# Substitutions in a minibinder against a toluene tolerance protein

The starting design was a 77-residue minibinder that laid two helices across a toluene tolerance protein from the canis group.

Target sequence, possibly one domain of the protein: MINSYICRLFVISLLFLFNNAFAYDATEACREHVRPCYFIVALKNQVEITVRDIKDKAKMYAGIQSIVDRVLNIKDISRFVLGSYWNTMSADEQEKFISEYSKYIKRMYSKQLCKYSVYDMNILSIKSPKADHYLINTRLSHEKDVNNFLMVEFKLINTGNGFLLSDIKINSAISFSITQRSMIKNMISKQGIDGMISYFQLENASAKY

Starting binder: DEEKLKALRKEQAEVIKKLVIENYLKHGEFMDGVFKELKKAHGLEGVSDDDPKVIAAFLKTVIKAVVEFNLEDVDLD

The two are predicted to dock like this:
Amino acid sequence: MINSYICRLFVISLLFLFNNAFAYDATEACREHVRPCYFIVALKNQVEITVRDIKDKAKMYAGIQSIVDRVLNIKDISRFVLGSYWNTMSADEQEKFISEYSKYIKRMYSKQLCKYSVYDMNILSIKSPKADHYLINTRLSHEKDVNNFLMVEFKLINTGNGFLLSDIKINSAISFSITQRSMIKNMISKQGIDGMISYFQLENASAKY
Amino acid sequence: DEEKLKALRKEQAEVIKKLVIENYLKHGEFMDGVFKELKKAHGLEGVSDDDPKVIAAFLKTVIKAVVEFNLEDVDLD
């Protein structure tokens, strides 16, 4: 028992030493907002482990999609991207859209999390523009791919039951949710609501994973 | 319908390009270090941030990233 405690303390100390330089950079940027910072680090680590340890691609993507289900408020995003069109849609159209769109965005987020899972993440800053809302500015980079440098701002919301990822912004561009709303508006203007829903049905039917 | 889906994806990629350009023109939003890293990647170190080559490289990189995040299998170039 005592030897087990001493061994665990020694291992913890070694991990703390190796992680202090890396964790110091994250902790310094996170100083005023430790909990949202930890959430983003934990998310990246969970995705990284899933990609590393599951060799079957289908099972690996299912694992990442399970992570996305826990961290992304897909229902709220789906409502947001419709904007004012939500109130013009029948209950049947709303249900069809939510079903198809949820599959689509879960797949898109999962593919991007997989792609960038092996990248180094440096947390540059955290801001809280209003209560329970956090903007986490990060840099994703990989030594062997100089053209795959990415600046990512994560938007988190503390729901009282934990944090949810509500949006991302890539390279100081417009956010994912706003981009999706503009795409959907364009599709509705050209093809109607049924045509827009059909687009996501086609995307989901063509999906490999 | 594979060709239909490919054409629809290309149309949405043009929507994204327009959005990124309009956002840049309206807000000029830049993160610290983005221009430095893009200049390094494109061999433009020492060129002004206001130089059209630097701005074009930035917008091309941003457009590519946003399209890839929002759409599947779009060939931009």

The structures here were predicted, and every change in binding came from a computational assessment of them, with nothing measured.

Binder helix 1 ran from the target's helical residues Y199, L202 and E203, past K190 and M183, to loop residue I174 and the strand carrying F149 and M151. Helix 2 and its trailing loop reached the region around Y104, Q112 and F176. Throughout, residues numbered above 100 are the target's and the rest are the binder's. Each variant was built on and compared with the baseline, meaning the best design up to that point.

## R9H and L19G

In helix 1, R9 formed a salt bridge with E203, and L19 rested against I174 and S182. The model suggested that R9H with L19G severely hindered recognition of the target, so neither was kept.

H9 made a hydrogen bond to E203 in place of the salt bridge, G19 only grazed I174, and the binder shifted. Histidine is mostly uncharged, while glycine offers no side chain and destabilizes helices, so either substitution could have been responsible.

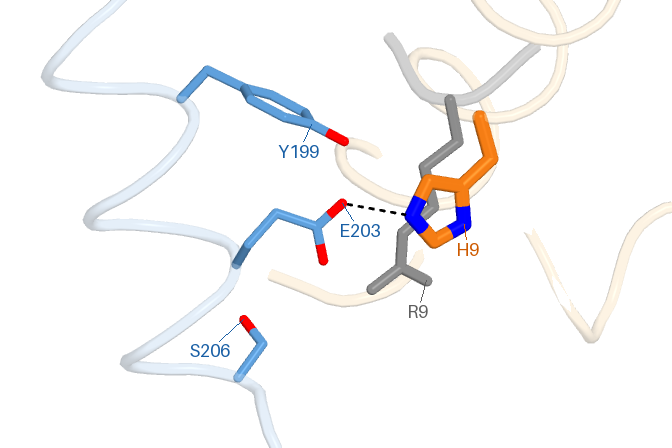
R9H near Y199, E203 and S206, with the old side chain in gray, the new one in orange and target residues in blue. These views use one predicted model apiece and draw its polar contacts as dashes; only those that persist from model to model count as bonds in the text.

## V62N

V62, in helix 2, lay against the target loop at N171 and A173. V62N was evaluated for its effect on binding, and the computed call was neutral, leaving the baseline unchanged.

Asparagine kept both contacts, suggesting that this spot did not need a hydrophobic side chain. Elsewhere, L5 lost contact with Y199 at no apparent cost.

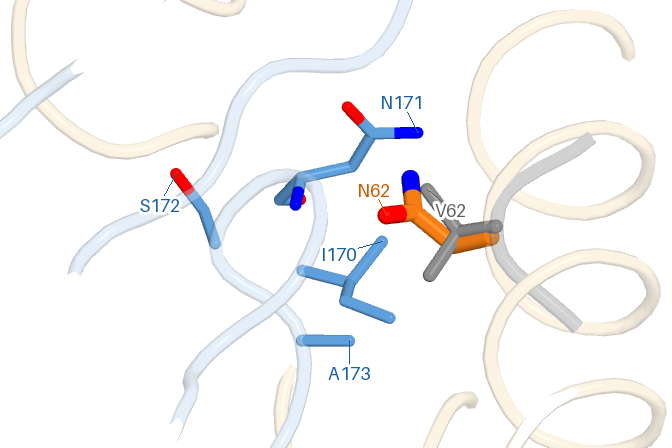
V62N beside target residues I170, N171, S172 and A173.

## L5P and N23K

L5, early in helix 1, nestled among Y199, L202 and E203, while N23 touched I174. The variant with L5P and N23K was predicted to bind worse and was set aside.

P5 retained only L202, whereas K23 kept I174 and added A173. Proline seemed the likelier cause, since it shed contacts and lacks the amide hydrogen used in helical bonding, but it was not tested alone.

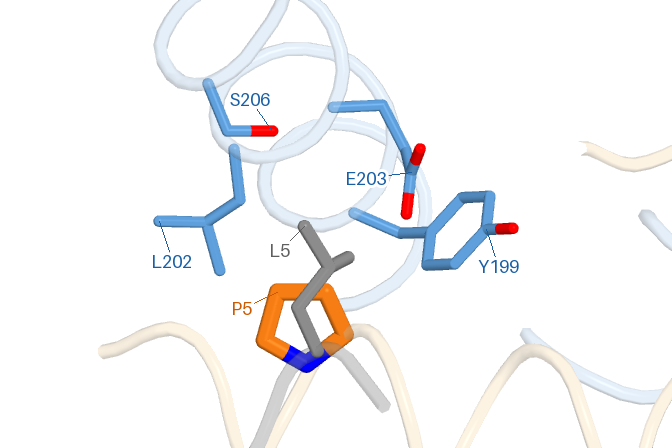
L5P with target residues Y199, L202 and E203.

## V62L

V62L put a larger hydrophobic residue where valine had met N171 and A173. The model suggested that this left recognition essentially unaffected, and valine stayed.

L62 touched only N171. Elsewhere, L38 gained contact with F149, while L5 lost its packing against Y199 and E11 its packing against K190. Extra bulk at position 62 apparently offered no net benefit.

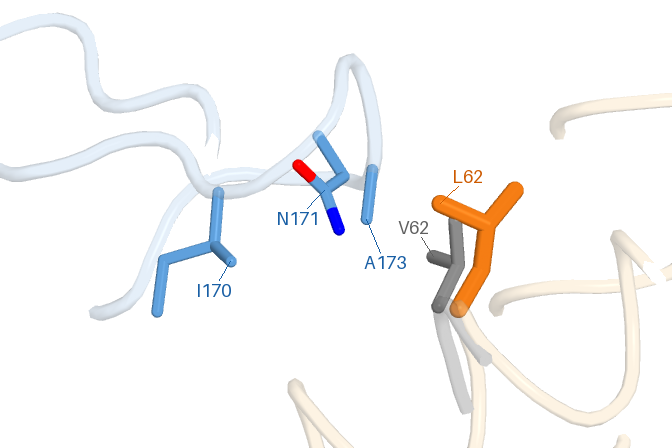
V62L next to target residues I170, N171 and A173.

## E11W

E11, in helix 1, lay along K190 and formed a salt bridge with it. When E11W was evaluated, the predicted effect on binding was strongly unfavorable, and glutamate was retained.

Tryptophan contacted both N186 and K190 but could not pair with the lysine's charge. Because this substitution came alone, it pointed to the salt bridge as important, although the bulky ring may also have fitted poorly.

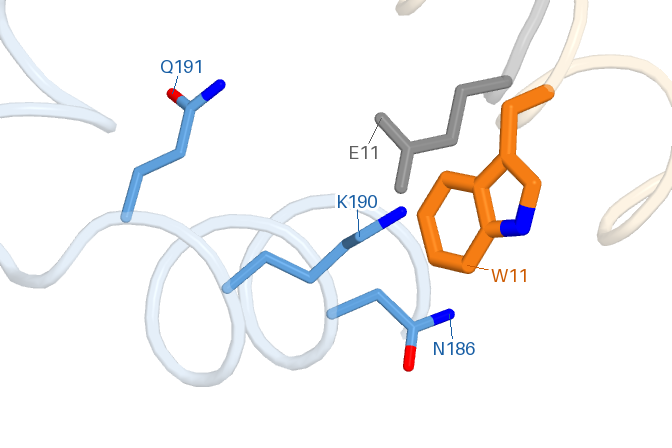
E11W among target residues N186, K190 and Q191.

## F69Y

F69, in helix 2, sat in a largely hydrophobic cluster of Y109, Q112, I168, I170 and F176. The F69Y variant was predicted to bind about as well and was not adopted.

Tyrosine kept only Q112 and I170, while V62 picked up S172. The added hydroxyl may have repositioned the ring, but the contacts did not explain why this cost so little.

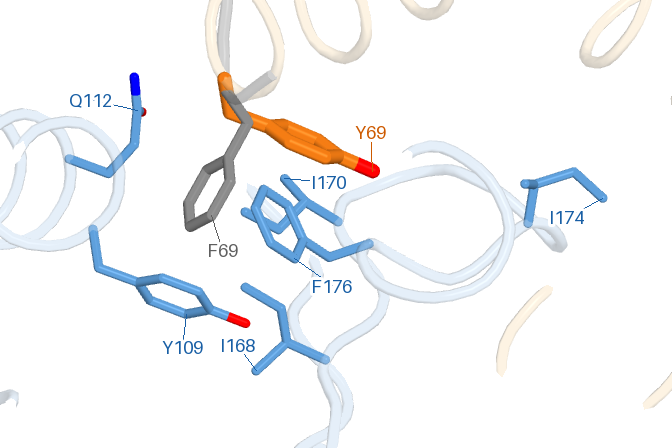
F69Y with target residues Y109, Q112, I168, I170 and F176.

## A65G and F69H

A65, in helix 2, only brushed L150, I170 and N171, one turn from F69 and its hydrophobic cluster. According to the model, A65G with F69H made little difference to recognition, so the baseline stood.

G65 had no consistent contact. H69 lay against Q112, Y116 and I170 and formed a hydrogen bond to Y116, which may have compensated for the lost hydrophobic packing.

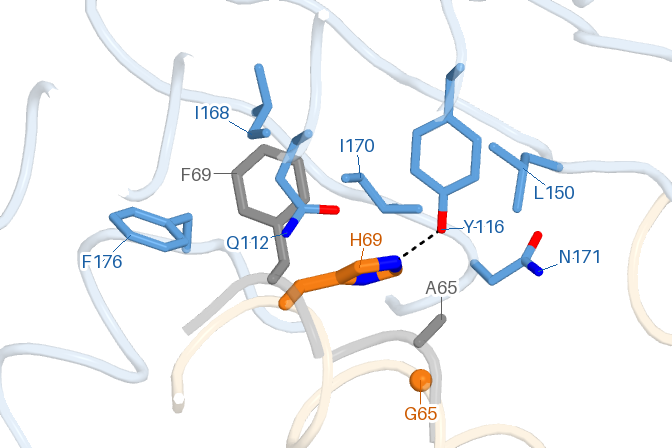
F69H and A65G with target residues including Q112, Y116, L150 and I170.

## G33P and F58K

G33 in helix 1 made glancing contact with R139, as did F58 in helix 2 with N171. G33P and F58K were evaluated together, and the predicted call on binding was neutral. Neither was carried forward.

P33 settled against M151, and K58 found no stable partner on the target. Both original residues were peripheral to the interface, which probably helped the design tolerate such different chemistry.

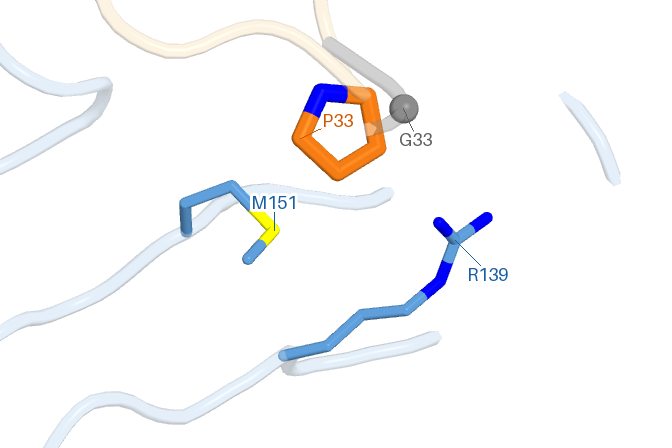
G33P near target residues R139 and M151.

## L19Q and F69M

L19 touched I174 and S182, and F69 occupied the cluster around I168, I170 and F176. The variant carrying L19Q and F69M was computed to bind worse and was dropped.

Q19 kept only I174, and M69 kept all of phenylalanine's partners except Y109. Since position 69 had tolerated larger contact losses, the polar residue at 19 was a reasonable suspect. However, those tolerated replacements were aromatic, so losing the ring could also have mattered.

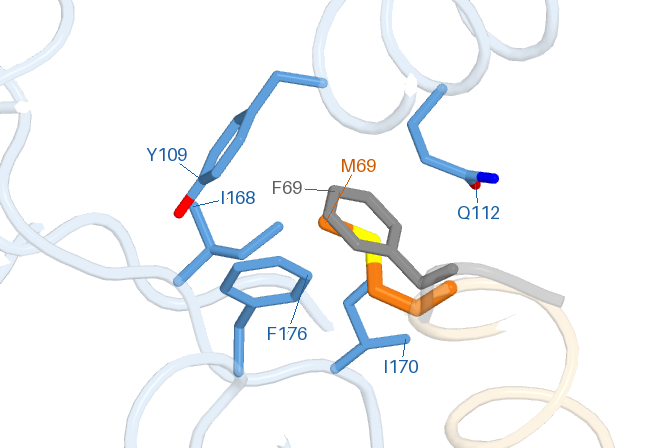
F69M among target residues Y109, Q112, I168, I170 and F176.

## E11R and V34L

E11 paired with K190, and V34, farther along helix 1, rested on strand residue M151. The model suggested that E11R with V34L greatly hindered recognition, and the pair was discarded.

The binder could not be placed reliably, so there were no new contacts to interpret. Repulsion between arginine and K190 would fit the earlier sign that this position favored an acid, though crowding by the larger L34 could not be excluded.

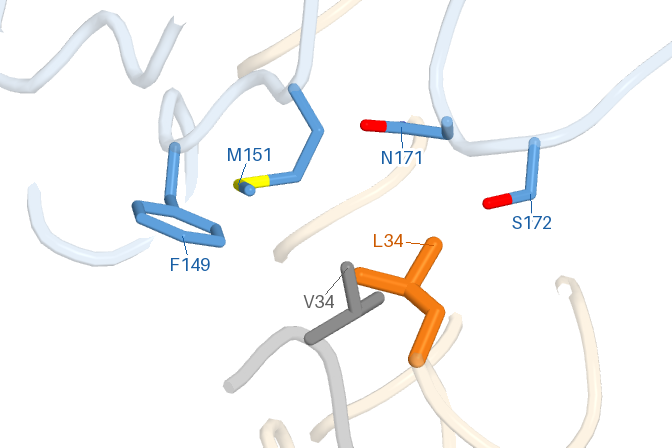
V34L near target residues F149, M151, N171 and S172, with the variant overlaid on the earlier design's pose.

## R9A and E37K

R9 supplied the salt bridge to E203, and E37, late in helix 1, leaned on F149. R9A with E37K was assessed for binding, and the computed verdict was strongly unfavorable. The baseline remained.

No trustworthy binding arrangement emerged. Alanine cannot form a salt bridge, and both variants lacking R9 fared very poorly, consistent with a role for its charge. Each carried a second substitution, however, in this case a charge reversal.

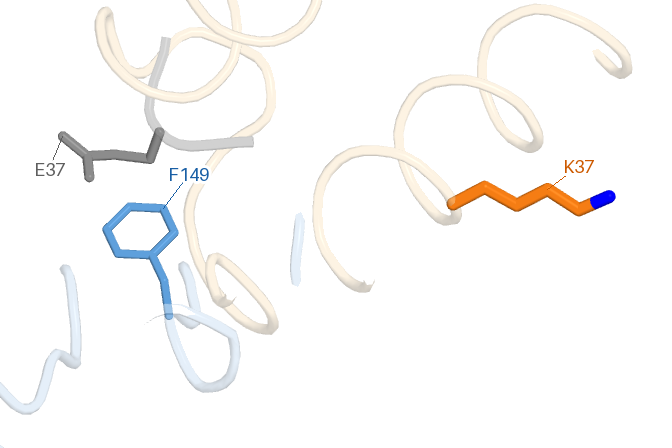
E37K beside target residue F149, with the variant superimposed on the earlier design's pose.

## L5Y and I16H

L5 contacted Y199, L202 and E203, while I16, also in helix 1, sat against T179 and M183. The variant with L5Y and I16H was predicted to bind far worse and was not kept.

Its position on the target was too uncertain to assign contacts. Tyrosine may have been too large for leucine's site, or histidine too polar for the surface at M183.

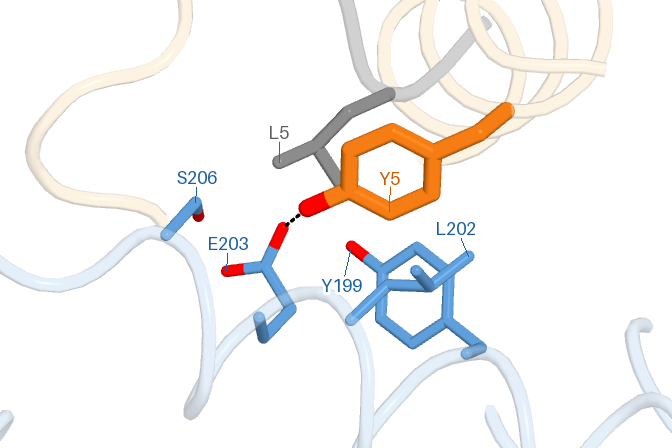
L5Y with target residues Y199, L202, E203 and S206.

## E68D

E68, in helix 2, made a backbone hydrogen bond to Q112 and a salt bridge with K115. The model suggested that E68D enhanced recognition, and this variant became the baseline.

Aspartate, one methylene shorter, kept the hydrogen bond but lost the salt bridge. The contacts did not account for the gain, but the pairing with K115 was evidently dispensable.

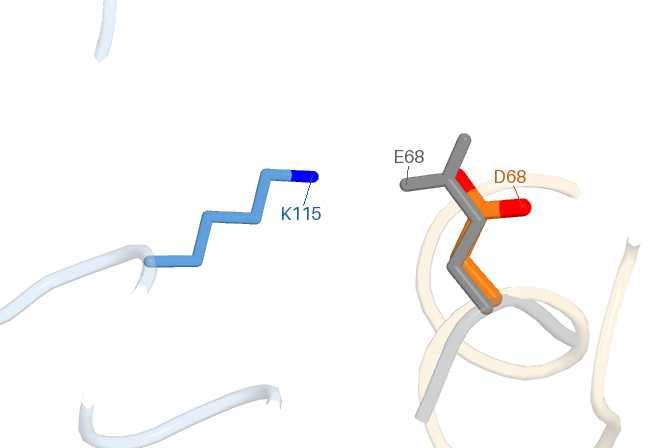
E68D beside target residue K115.

## D1S

In the new baseline, D1 at the binder's N-terminus touched L202. D1S was evaluated for its effect on binding, and the prediction was neutral, so aspartate stayed.

Serine made no lasting contact with the target. Chain ends are often mobile, and this contact probably contributed little.

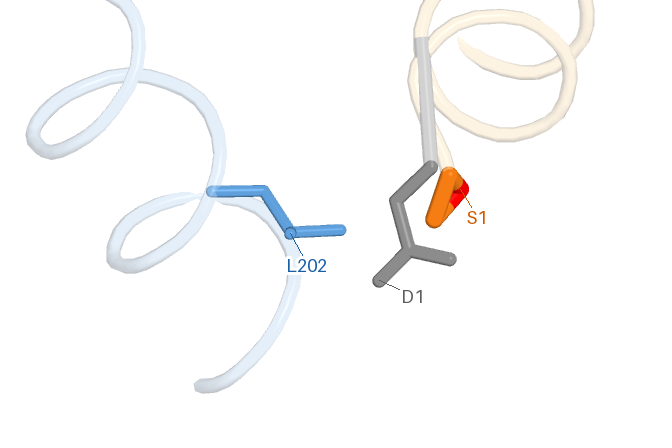
D1S near target residue L202.

## N23F and L38P

N23 touched I174, and L38, late in helix 1, lay against F149 in this baseline. The variant combining N23F and L38P was predicted to bind worse and was set aside.

F23 reached both A173 and I174, but P38 came away from the target. M31 also lost S172, V34 lost N171, and E37 lost F149. This run of losses suggested that proline had distorted the helix, although N23F was not tested separately.

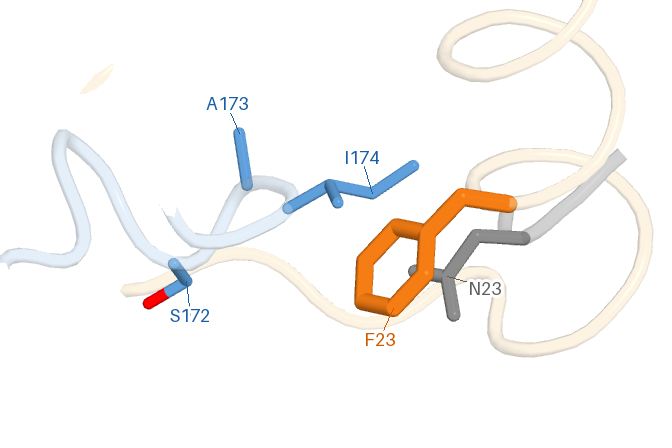
N23F next to target residues S172, A173 and I174.

## L19S and N70T

L19 now rested against I174 and T179. N70, at the end of helix 2, touched F176 and T179, hydrogen-bonded to Q180 and made a backbone hydrogen bond to Y104. The model suggested that L19S with N70T hindered recognition, and neither was retained.

S19 traded leucine's packing for a hydrogen bond to S182. T70 kept Y104 and F176 and gained M183, but lost T179 and Q180. Nearby, V66 gained T179, while I16 lost it and L71 lost M183. Reduced hydrophobic bulk at 19 and the missing bond to Q180 were both plausible causes.

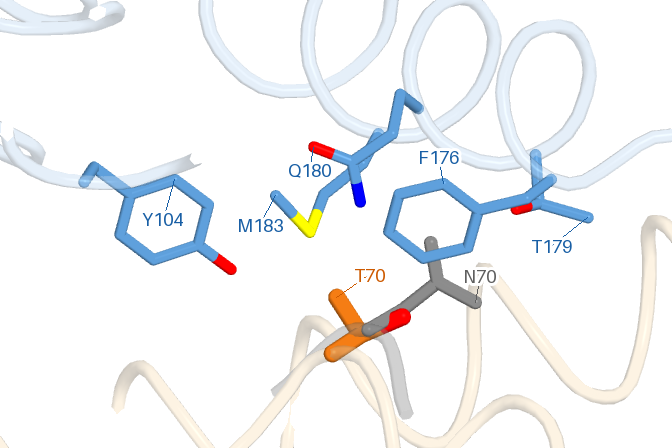
N70T among target residues Y104, F176, T179, Q180 and M183.

## F30Q and D73G

F30, in helix 1, shared a backbone-to-backbone hydrogen bond with A173, while D73 in the trailing loop had no regular target contact. F30Q with D73G was evaluated for binding, and the computed call was favorable. Both joined the baseline.

Q30 only skimmed S172, and G73 still had no regular partner, so these contacts did not explain the improvement. A polar side chain at 30 or a more flexible, less acidic tail might have helped, but neither was isolated.

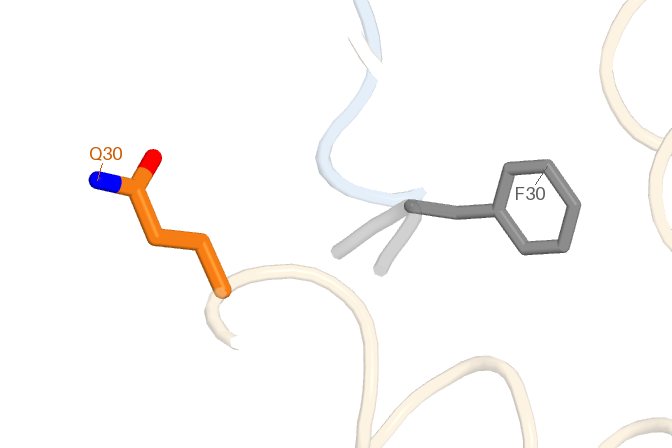
F30Q with the old binder laid onto the new pose and no target residue close enough to be drawn.

## The resulting design and what the target favors

Best design overall: DEEKLKALRKEQAEVIKKLVIENYLKHGEQMDGVFKELKKAHGLEGVSDDDPKVIAAFLKTVIKAVVDFNLEGVDLD

This design carried F30Q, E68D and D73G and was predicted to bind better than the start, with a confidently modelled interface. Most original contacts persisted, and the far end of helix 1 now also paired E37 with R139 and set A41 against N147.

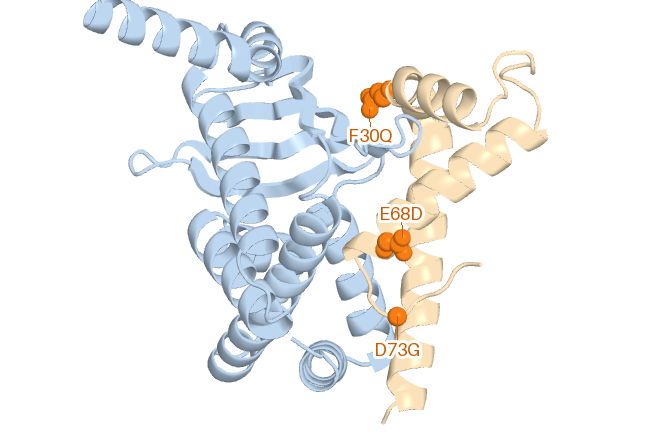
The whole final complex, with the target in pale blue, the binder in pale orange and the side chains that differ from the start as orange spheres.

The predictions favored a helix 1 combining complementary charges with aliphatic packing. The clearest case was an acid at 11, facing K190. Paired substitutions gave less direct support for arginine at 9 opposite E203, leucine at 5 against L202, isoleucine at 16 against M183, and leucine at 19 against I174.

On helix 2, they favored aspartate over glutamate at 68 and, more tentatively, an aromatic ring at 69 and asparagine at 70 to bond with Q180. Positions 1, 33, 58, 62 and 65 tolerated the replacements tried. The predictions argued most directly against giving up the acid at 11 and, with less certainty, against removing the positive charge at 9, putting a small or polar residue at 19, or placing proline at helical contact positions 5 and 38.